The target here is a DUF3630 family protein, and the binder is a nanobody, a single antibody domain that grips with three loops, CDR1 to CDR3. Every structure and outcome below was computed by a structure prediction model, and none has been tested in the lab.

Target sequence: MHFGLERYQLAPCSVVLSLSEFDFDRFPQWGEVLLAQLPATLIEAQLDGDLHSWLIDFEDCRLLLKAEHYSEAVWLEPIDPVQSQAVMDYLAQLFERGFHLVV
Starting nanobody: QVQLQESGGGLVQAGGSLRLSCAASGQTDGILTMGWFRQAPGKEREFVALILVDDDSTYYADSVQGRFTISRDNAETTVYLQMNSLKPEDTAVYYCAALVIERGGSTRVYRYWGQGTQVTVSS

The two are predicted to dock like this:
């Protein structure tokens, strides 16, 4: 599984990911592996219909990792965009270089 | 709702081996992943190993790659961590974890934790 950067928006702040393969039903499995390898901590996971919304802690910033079924979109957005700007810049660069989940 | 019970921790000399077990009970049909995390005194809890229930794919932290092996027994909903070539820096409380999808009026994903088992590696 490879993650790249599809788009980095500054307002509203989001890092939109490109995936080598999208499978909404397997998002919890990929998400957990991604968090283990960043690394980041899972605080709370929620699924409402066709949207996964995971509250995570990365580098002392609270972020949401989201996956939407019909758009096949996966993205990160900050709880506090002002406090999280440096972390979001870092994540955009990380995924622009390509992020491969290690087996 | 899922309950996790770890066992197999203890005191072992460096270079030795231990095998941890984690038994899941309750509504286990929604388990998507099972794994192990550890926490040494004064440090944050860190990832050790993960197994995906649907295809048995395994993932390891760099610090344990090649020394630790995660496996599971489908019949018992039990996951194991075989720890070989143990080092003093492996000393920690080891926690079993499960990621579970629970369906009902609304579908939710939950992380469950065991109580932890102490592993102590003496030099």

Residues are numbered sequentially along each chain, not by an antibody scheme. In the starting model, the nanobody sat across a helical stretch of the target (R26 to Q37) and the neighboring strands. From CDR1, L32 lay against the target's P28 and Q29, while T33 touched Q29 and hydrogen-bonded to E32. In CDR2, L50 met E32 and V33, L52 met Q29, Y59 met V33 and V103, and D54 and D55 formed salt bridges with R26. In CDR3, L99 nestled among P28, E32 and W54, T107 met L47, V109 met A45, and R111 formed a salt bridge with E32. Framework residue F47 sat against A36.

Round 1 made one replacement in CDR2, Y59→W. The tyrosine lay against the target's V33 and V103, and tryptophan offered a larger aromatic surface. Predicted binding was reduced, so the starting design remained the parent. W59 kept both neighbors and added L101 and V102, so the contacts don't explain the drop; the bulkier ring may simply have fit less comfortably.

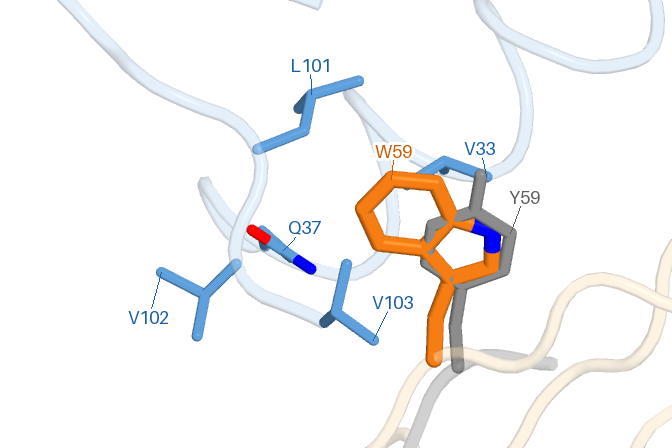
Y59→W near target residues V33, L101, V102 and V103, with the old side chain in gray, the new one in orange and the target's residues in blue. Dashes in these pictures mark polar contacts in a single prediction; a bond that most other predictions lack is treated as absent in the text.

Round 2 turned to CDR3 with R108→V, trading a long, charged side chain for a short, greasy one. R108 had only grazed the target's Q46. Predicted binding was unchanged, and the parent stayed in place. V108 made equally light contact, now with A45, while the backbones of T107 and V109 picked up hydrogen bonds with L47 and A45. An arginine with so little to hold was probably cheap to lose.

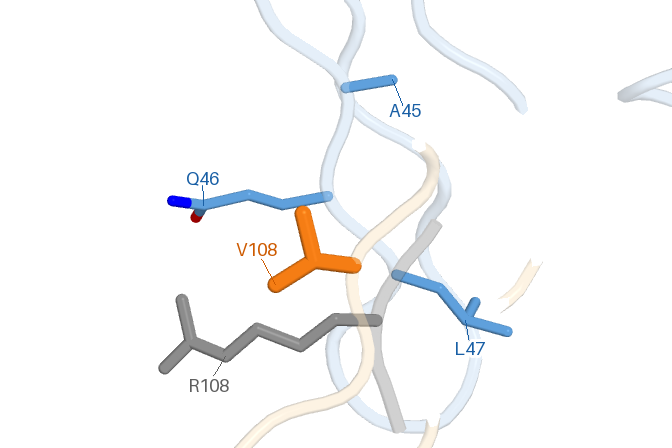
R108→V beside target residues A45, Q46 and L47.

Round 3 combined four replacements: L50→F, D54→E, D55→E and I101→L. In the parent, L50 sat against the target's E32 and V33, both aspartates paired with R26, and I101 lightly touched L47. The set scored far below the parent, which was kept. The model could not place this variant with confidence, so there were no new contacts to read. Charge was preserved at 54 and 55, but size changed at several positions at once, and the blame can't be assigned.

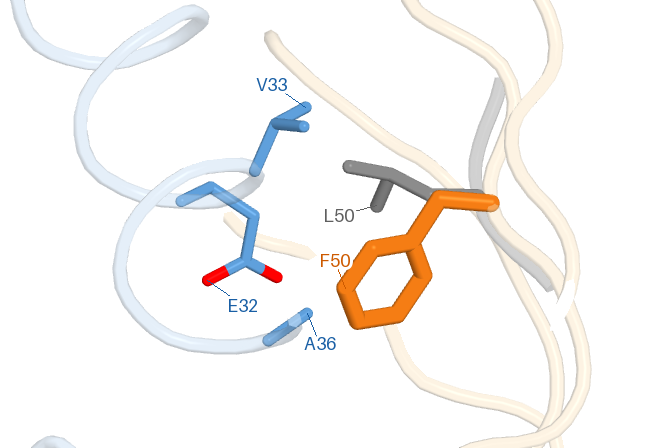
L50→F, one of the round's four replacements, near target residues E32, V33 and A36.

Round 4 tested T33→V in CDR1. The threonine touched the target's Q29 and hydrogen-bonded to E32; valine is similar in size but cannot make that side-chain hydrogen bond. The change was predicted to improve binding by a large margin, and the T33→V design became the parent. V33 rested against both Q29 and E32, and T107 gained a backbone hydrogen bond with L47. A likely reason is that a nonpolar side chain suits this close-packed spot better than a polar one.

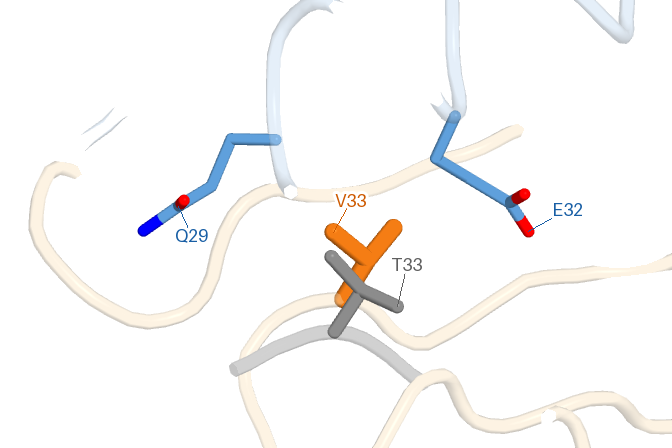
T33→V next to target residues Q29 and E32.

Round 5 replaced V109 in CDR3 with glutamine, V109→Q. The valine sat against the target's A45, and glutamine brought a longer, polar side chain. This was predicted to impair binding severely, and the parent held. Yet Q109 had more contacts on paper: P28 and A45, a backbone hydrogen bond with A45, and a hydrogen bond to W54. The contact list doesn't account for the result, though burying a polar amide here may cost more than its new bond returns.

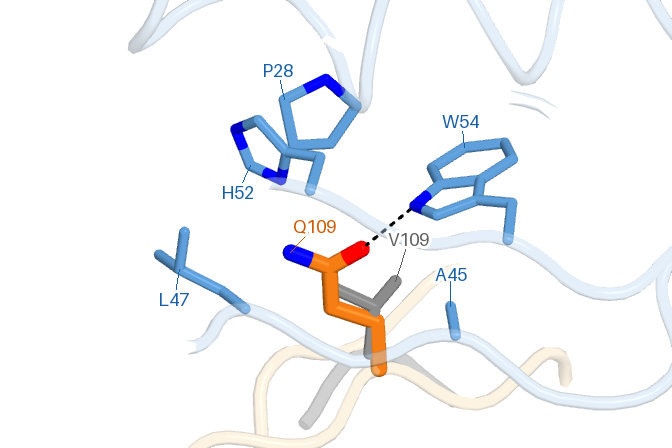
V109→Q among target residues P28, A45, L47, H52 and W54.

Round 6 made the replacement L99→N, also in CDR3. L99 was a greasy contact for the target's P28 and E32, and asparagine is smaller and polar. The variant scored far below the parent, which carried forward unchanged. No trustworthy placement came out of the model, so the new contacts are unknown. The probable loss is the nonpolar surface that leucine laid against P28.

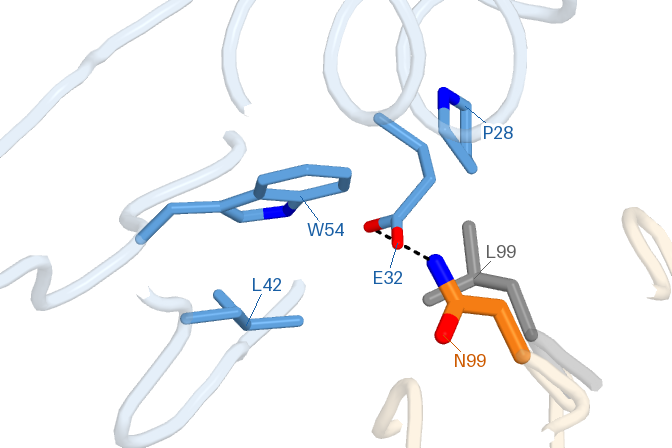
L99→N near target residues P28, E32, L42 and W54.

Round 7 moved to CDR1 with L32→G, which removed a whole side chain. L32 had covered the target's P28 and Q29. The effect was to diminish predicted binding greatly, and the parent was retained. Again the model settled on no reliable pose. Glycine has nothing to offer P28 and also makes a loop more flexible, and either could have contributed.

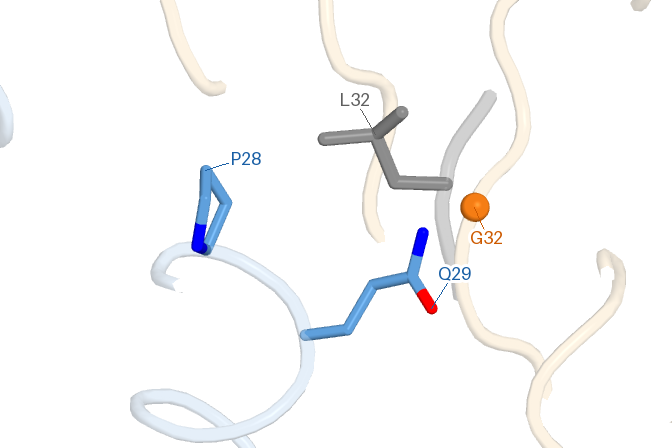
L32→G facing target residues P28 and Q29.

Round 8 repeated Y59→W, this time in the parent that carried V33. As before, the tyrosine touched the target's V33 and V103. The tryptophan version again scored below its parent, which stayed. W59 once more spread onto L101 and V102 as well. Seeing the same result in two backgrounds strengthens the case for tyrosine, but extra contact without a predicted benefit still leaves the cause open; poor fit of the larger ring remains a guess.

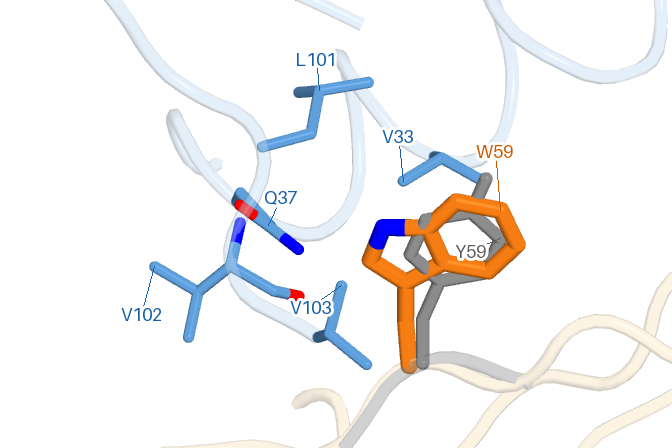
Y59→W in the V33 background, with target residues V33, Q37, L101, V102 and V103.

Round 9 brought together L52→N, Y59→Q, T107→M and V109→M. In the parent, these positions touched the target's Q29 (L52), V33 and V103 (Y59), L47 (T107, which also made a backbone hydrogen bond there) and A45 (V109). Predicted binding was greatly reduced, leaving the parent as it was. The model had no confident position for the variant. Two replacements put polar amides where nonpolar or aromatic side chains had been, a plausible weakness, but the four can't be separated.

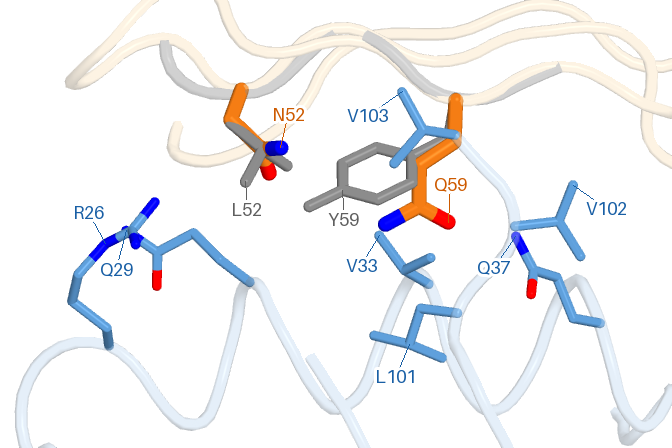
Y59→Q and L52→N laid onto the parent's pose, near target residues R26, Q29, V33, L101, V102 and V103.

Round 10 was another group of four: V33→N, L52→Y, D54→W and V109→Y. V33 lay against the target's Q29 and E32, L52 against Q29, and V109 against A45, while D54 paired with R26 and hydrogen-bonded to Q29. This combination was predicted to impair binding severely, so the parent carried on. Its pose was too uncertain to interpret. D54→W did remove a negative charge facing R26, which probably didn't help, though its share is unknown.

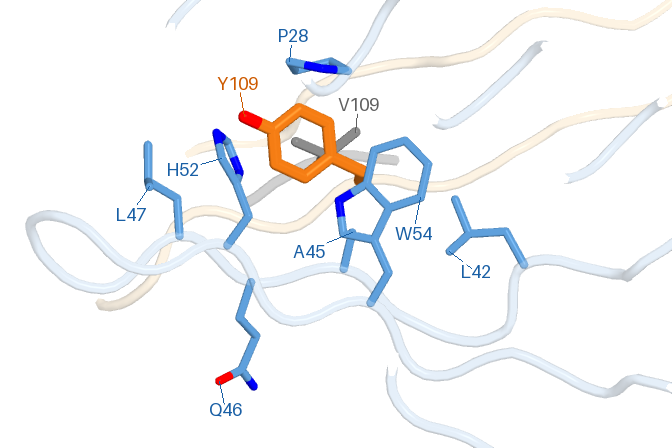
V109→Y, one of the four replacements, near target residues P28, L42, A45, Q46, L47, H52 and W54.

Round 11 tried a subtle change in CDR2, L50→I. The two side chains have the same atoms but branch at different points. Leucine touched the target's E32 and V33. Predicted binding was reduced, and the parent kept L50. I50 still met V33 but lost E32, which suggests that leucine's shape reaches both neighbors better.

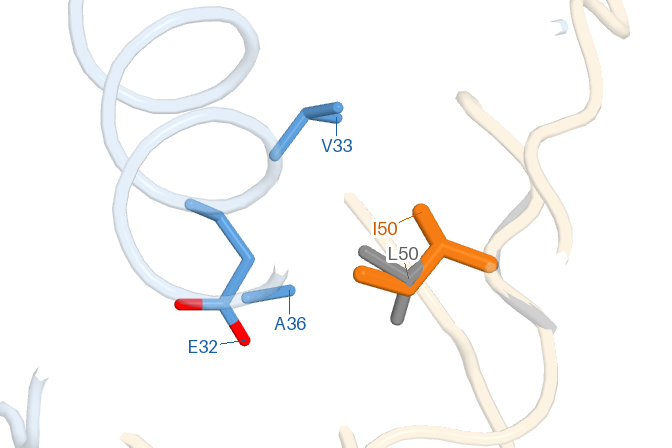
L50→I beside target residues E32, V33 and A36.

Round 12 returned to CDR3 with V109→F. The valine's one neighbor on the target was A45, and phenylalanine is larger, aromatic and still nonpolar. The replacement was predicted to boost binding strongly, and F109 entered the parent. It reached P28, A45, Q46 and H52 and made a backbone hydrogen bond with A45, while R111 lost its contact with L42. The gain probably comes from covering more of the surface without burying a polar group.

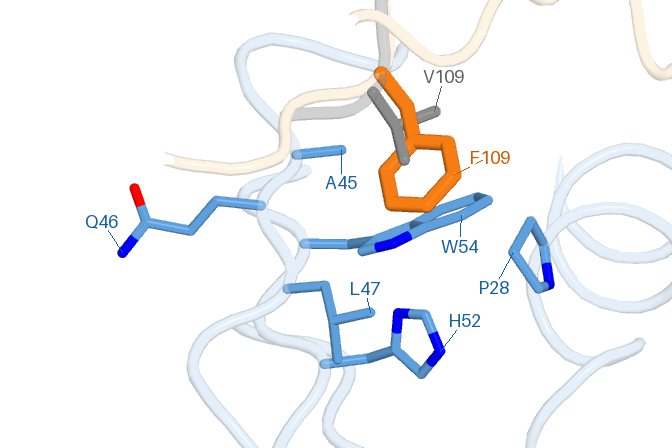
V109→F among target residues P28, A45, Q46, L47, H52 and W54.

Round 13 put a long positive side chain at a CDR3 position that had no steady contact with the target: S106→R. Predicted binding was unchanged, and the parent kept its serine. R106 found no steady partner either, which fits the flat result.

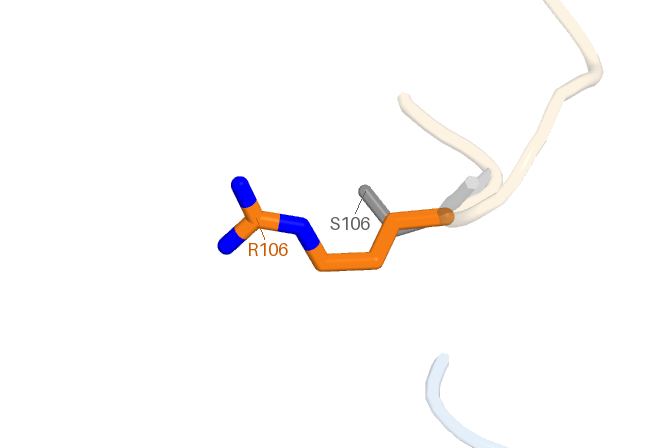
S106→R, with no target residue close enough to be drawn.

Round 14 tested T107→K. The threonine lay against the target's L47 and made a backbone hydrogen bond with it. The lysine variant scored below the parent, which was kept. Both contacts survived, so they don't explain the drop; a charged side chain beside greasy L47 is one possible cost.

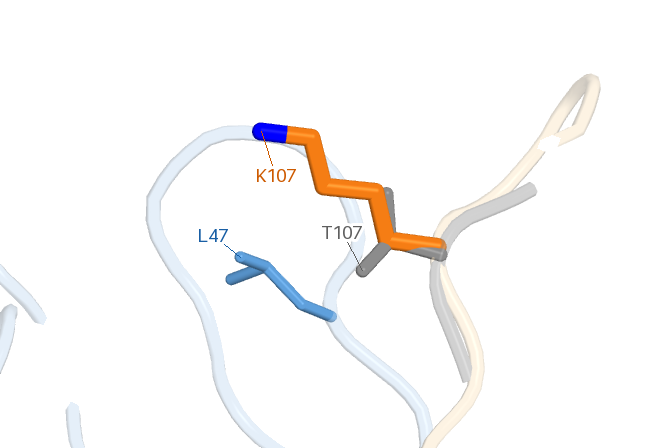
T107→K next to target residue L47.

Round 15 grouped L52→V, T58→S, Y59→R and R108→H. In the parent, L52 met the target's Q29, T58 brushed V103, and Y59 covered V33, L101, V102 and V103. R108 now had a salt bridge with E44 and a hydrogen bond to Q46. The set was predicted to diminish binding greatly, and the parent survived intact. No dependable pose emerged. Trading an aromatic ring for a charge at 59, amid nonpolar neighbors, is a reasonable suspect, but not an isolated one.

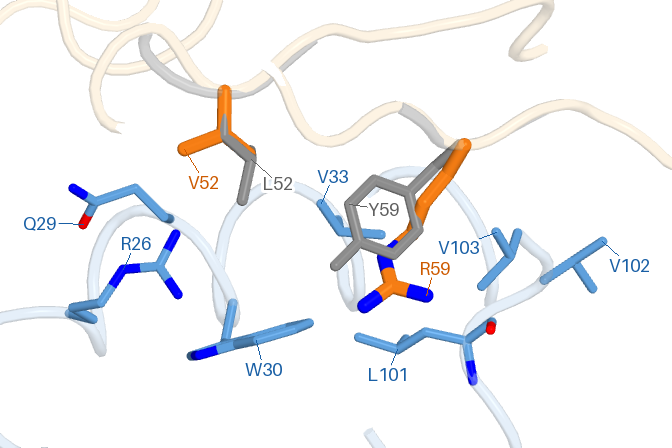
Y59→R and L52→V laid onto the parent's pose, near target residues R26, Q29, W30, V33, L101, V102 and V103.

Round 16 made the small replacement G30→S in CDR1, where the glycine had no steady contact with the target. Predicted binding was unchanged, so the parent kept G30. S30 made no steady contact either, and a position this far from the surface would be expected to matter little.

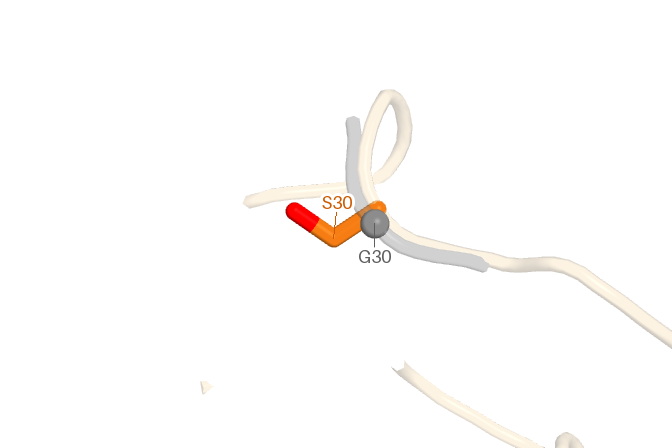
G30→S, with no target residue close enough to be drawn.

Round 17 changed four CDR3 residues: S106→R, R108→T, Y110→K and R111→E. S106 and Y110 had no steady contacts, R108 held the target's E44 and Q46, and R111 paired with E32. The group scored above the parent and replaced it. R106 now hydrogen-bonded to Q46 and formed a salt bridge with D48, T108 only grazed A45 and Q46, and K110 stayed free. E111 touched E32 and L42, placing two negative charges near each other, normally unfavorable. The new pairing of R106 with D48 may have outweighed that, but the gain belongs to the group.

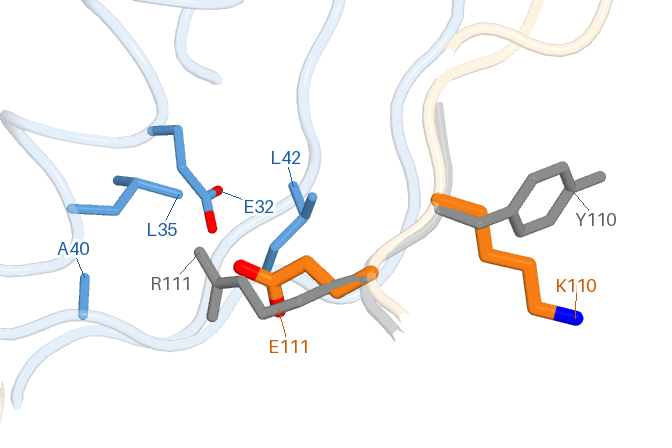
R111→E and Y110→K near target residues E32, L35, A40 and L42.

Round 18 combined L50→I, L99→G, T107→D and T108→V. L50 touched the target's E32 and V33, L99 touched P28 and E32, T107 held L47 by side chain and backbone, and T108 made only light contact. Predicted binding was reduced, and the parent stood. I50 lost E32, G99 kept only a faint touch on it, and D107 lost the backbone hydrogen bond. F109 shifted toward E32, L42 and W54 and away from H52. Less nonpolar cover at 99 may have hurt, but the contributions are mixed.

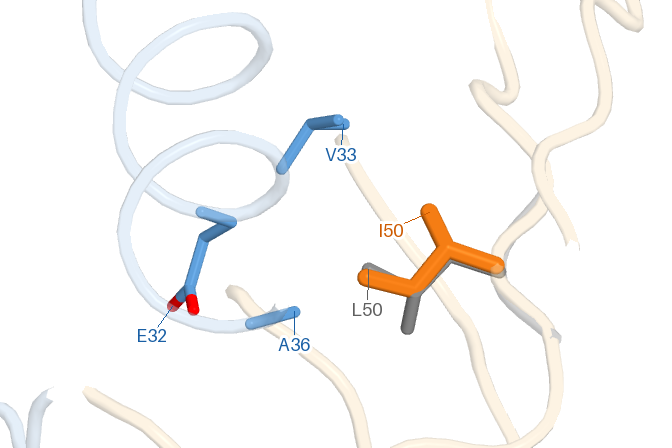
L50→I, one of the four replacements, near target residues E32, V33 and A36.

Round 19 tested L50→Q, a polar side chain of roughly leucine's length, where leucine met the target's E32 and V33. It was predicted to impair binding severely, and the parent was unchanged. The model gave no confident pose. An amide is a poorer match than leucine for nonpolar V33, which may be the reason.

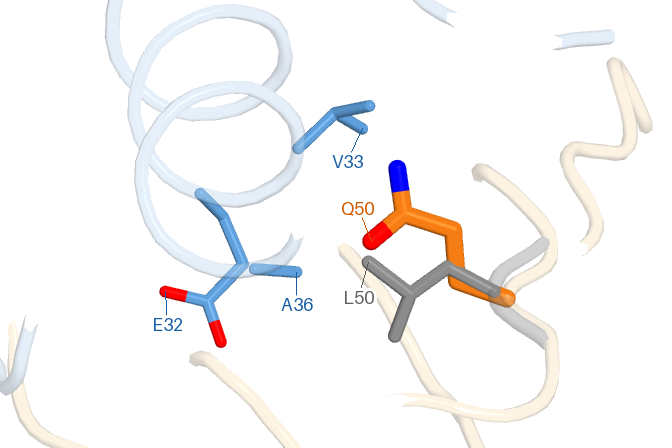
L50→Q laid onto the parent's pose, near target residues E32, V33 and A36.

The best design overall was therefore the one from round 17, predicted to bind far better than the start. It carries T33→V, V109→F, S106→R, R108→T, Y110→K and R111→E.

Final nanobody: QVQLQESGGGLVQAGGSLRLSCAASGQTDGILVMGWFRQAPGKEREFVALILVDDDSTYYADSVQGRFTISRDNAETTVYLQMNSLKPEDTAVYYCAALVIERGGRTTFKEYWGQGTQVTVSS

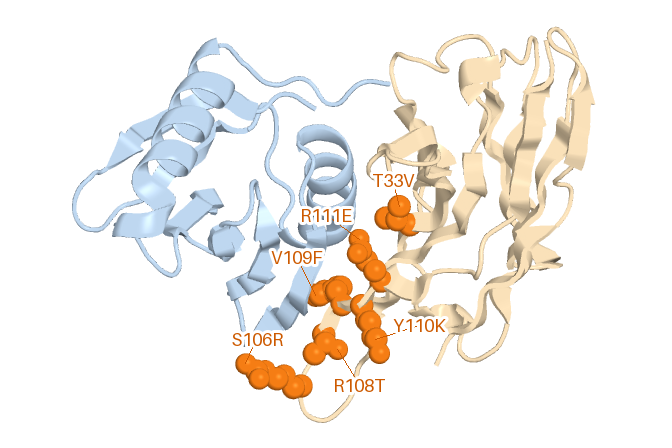
The whole final complex, with the target in pale blue, the binder in pale orange and the side chains that differ from the start as orange spheres.

For this target, the predictions favor a nonpolar core on the binder, edged with well-placed charges. L32 and L99 cover P28, and cutting back or polarizing either one alone was costly. V33 suits the spot by Q29 and E32 better than threonine. L50 should stay leucine, since both isoleucine and glutamine scored lower. Position 109 rewards a large, nonpolar aromatic: phenylalanine gained where glutamine lost, while tyrosine and methionine were seen only within failing groups. Y59 is preferred to tryptophan beside V33 and the L101 to V103 loop.

At the edges, D54 and D55 face R26 and are best left alone, though they were changed only in groups. The same caution covers L52. T107 is safer than lysine next to L47. An arginine at 106 can reach Q46 and D48, but it made no difference alone and helped only alongside the changes at 108, 110 and 111. The main things to avoid are polar side chains in the nonpolar core and extra bulk at 59; more contacts did not always mean stronger predicted binding.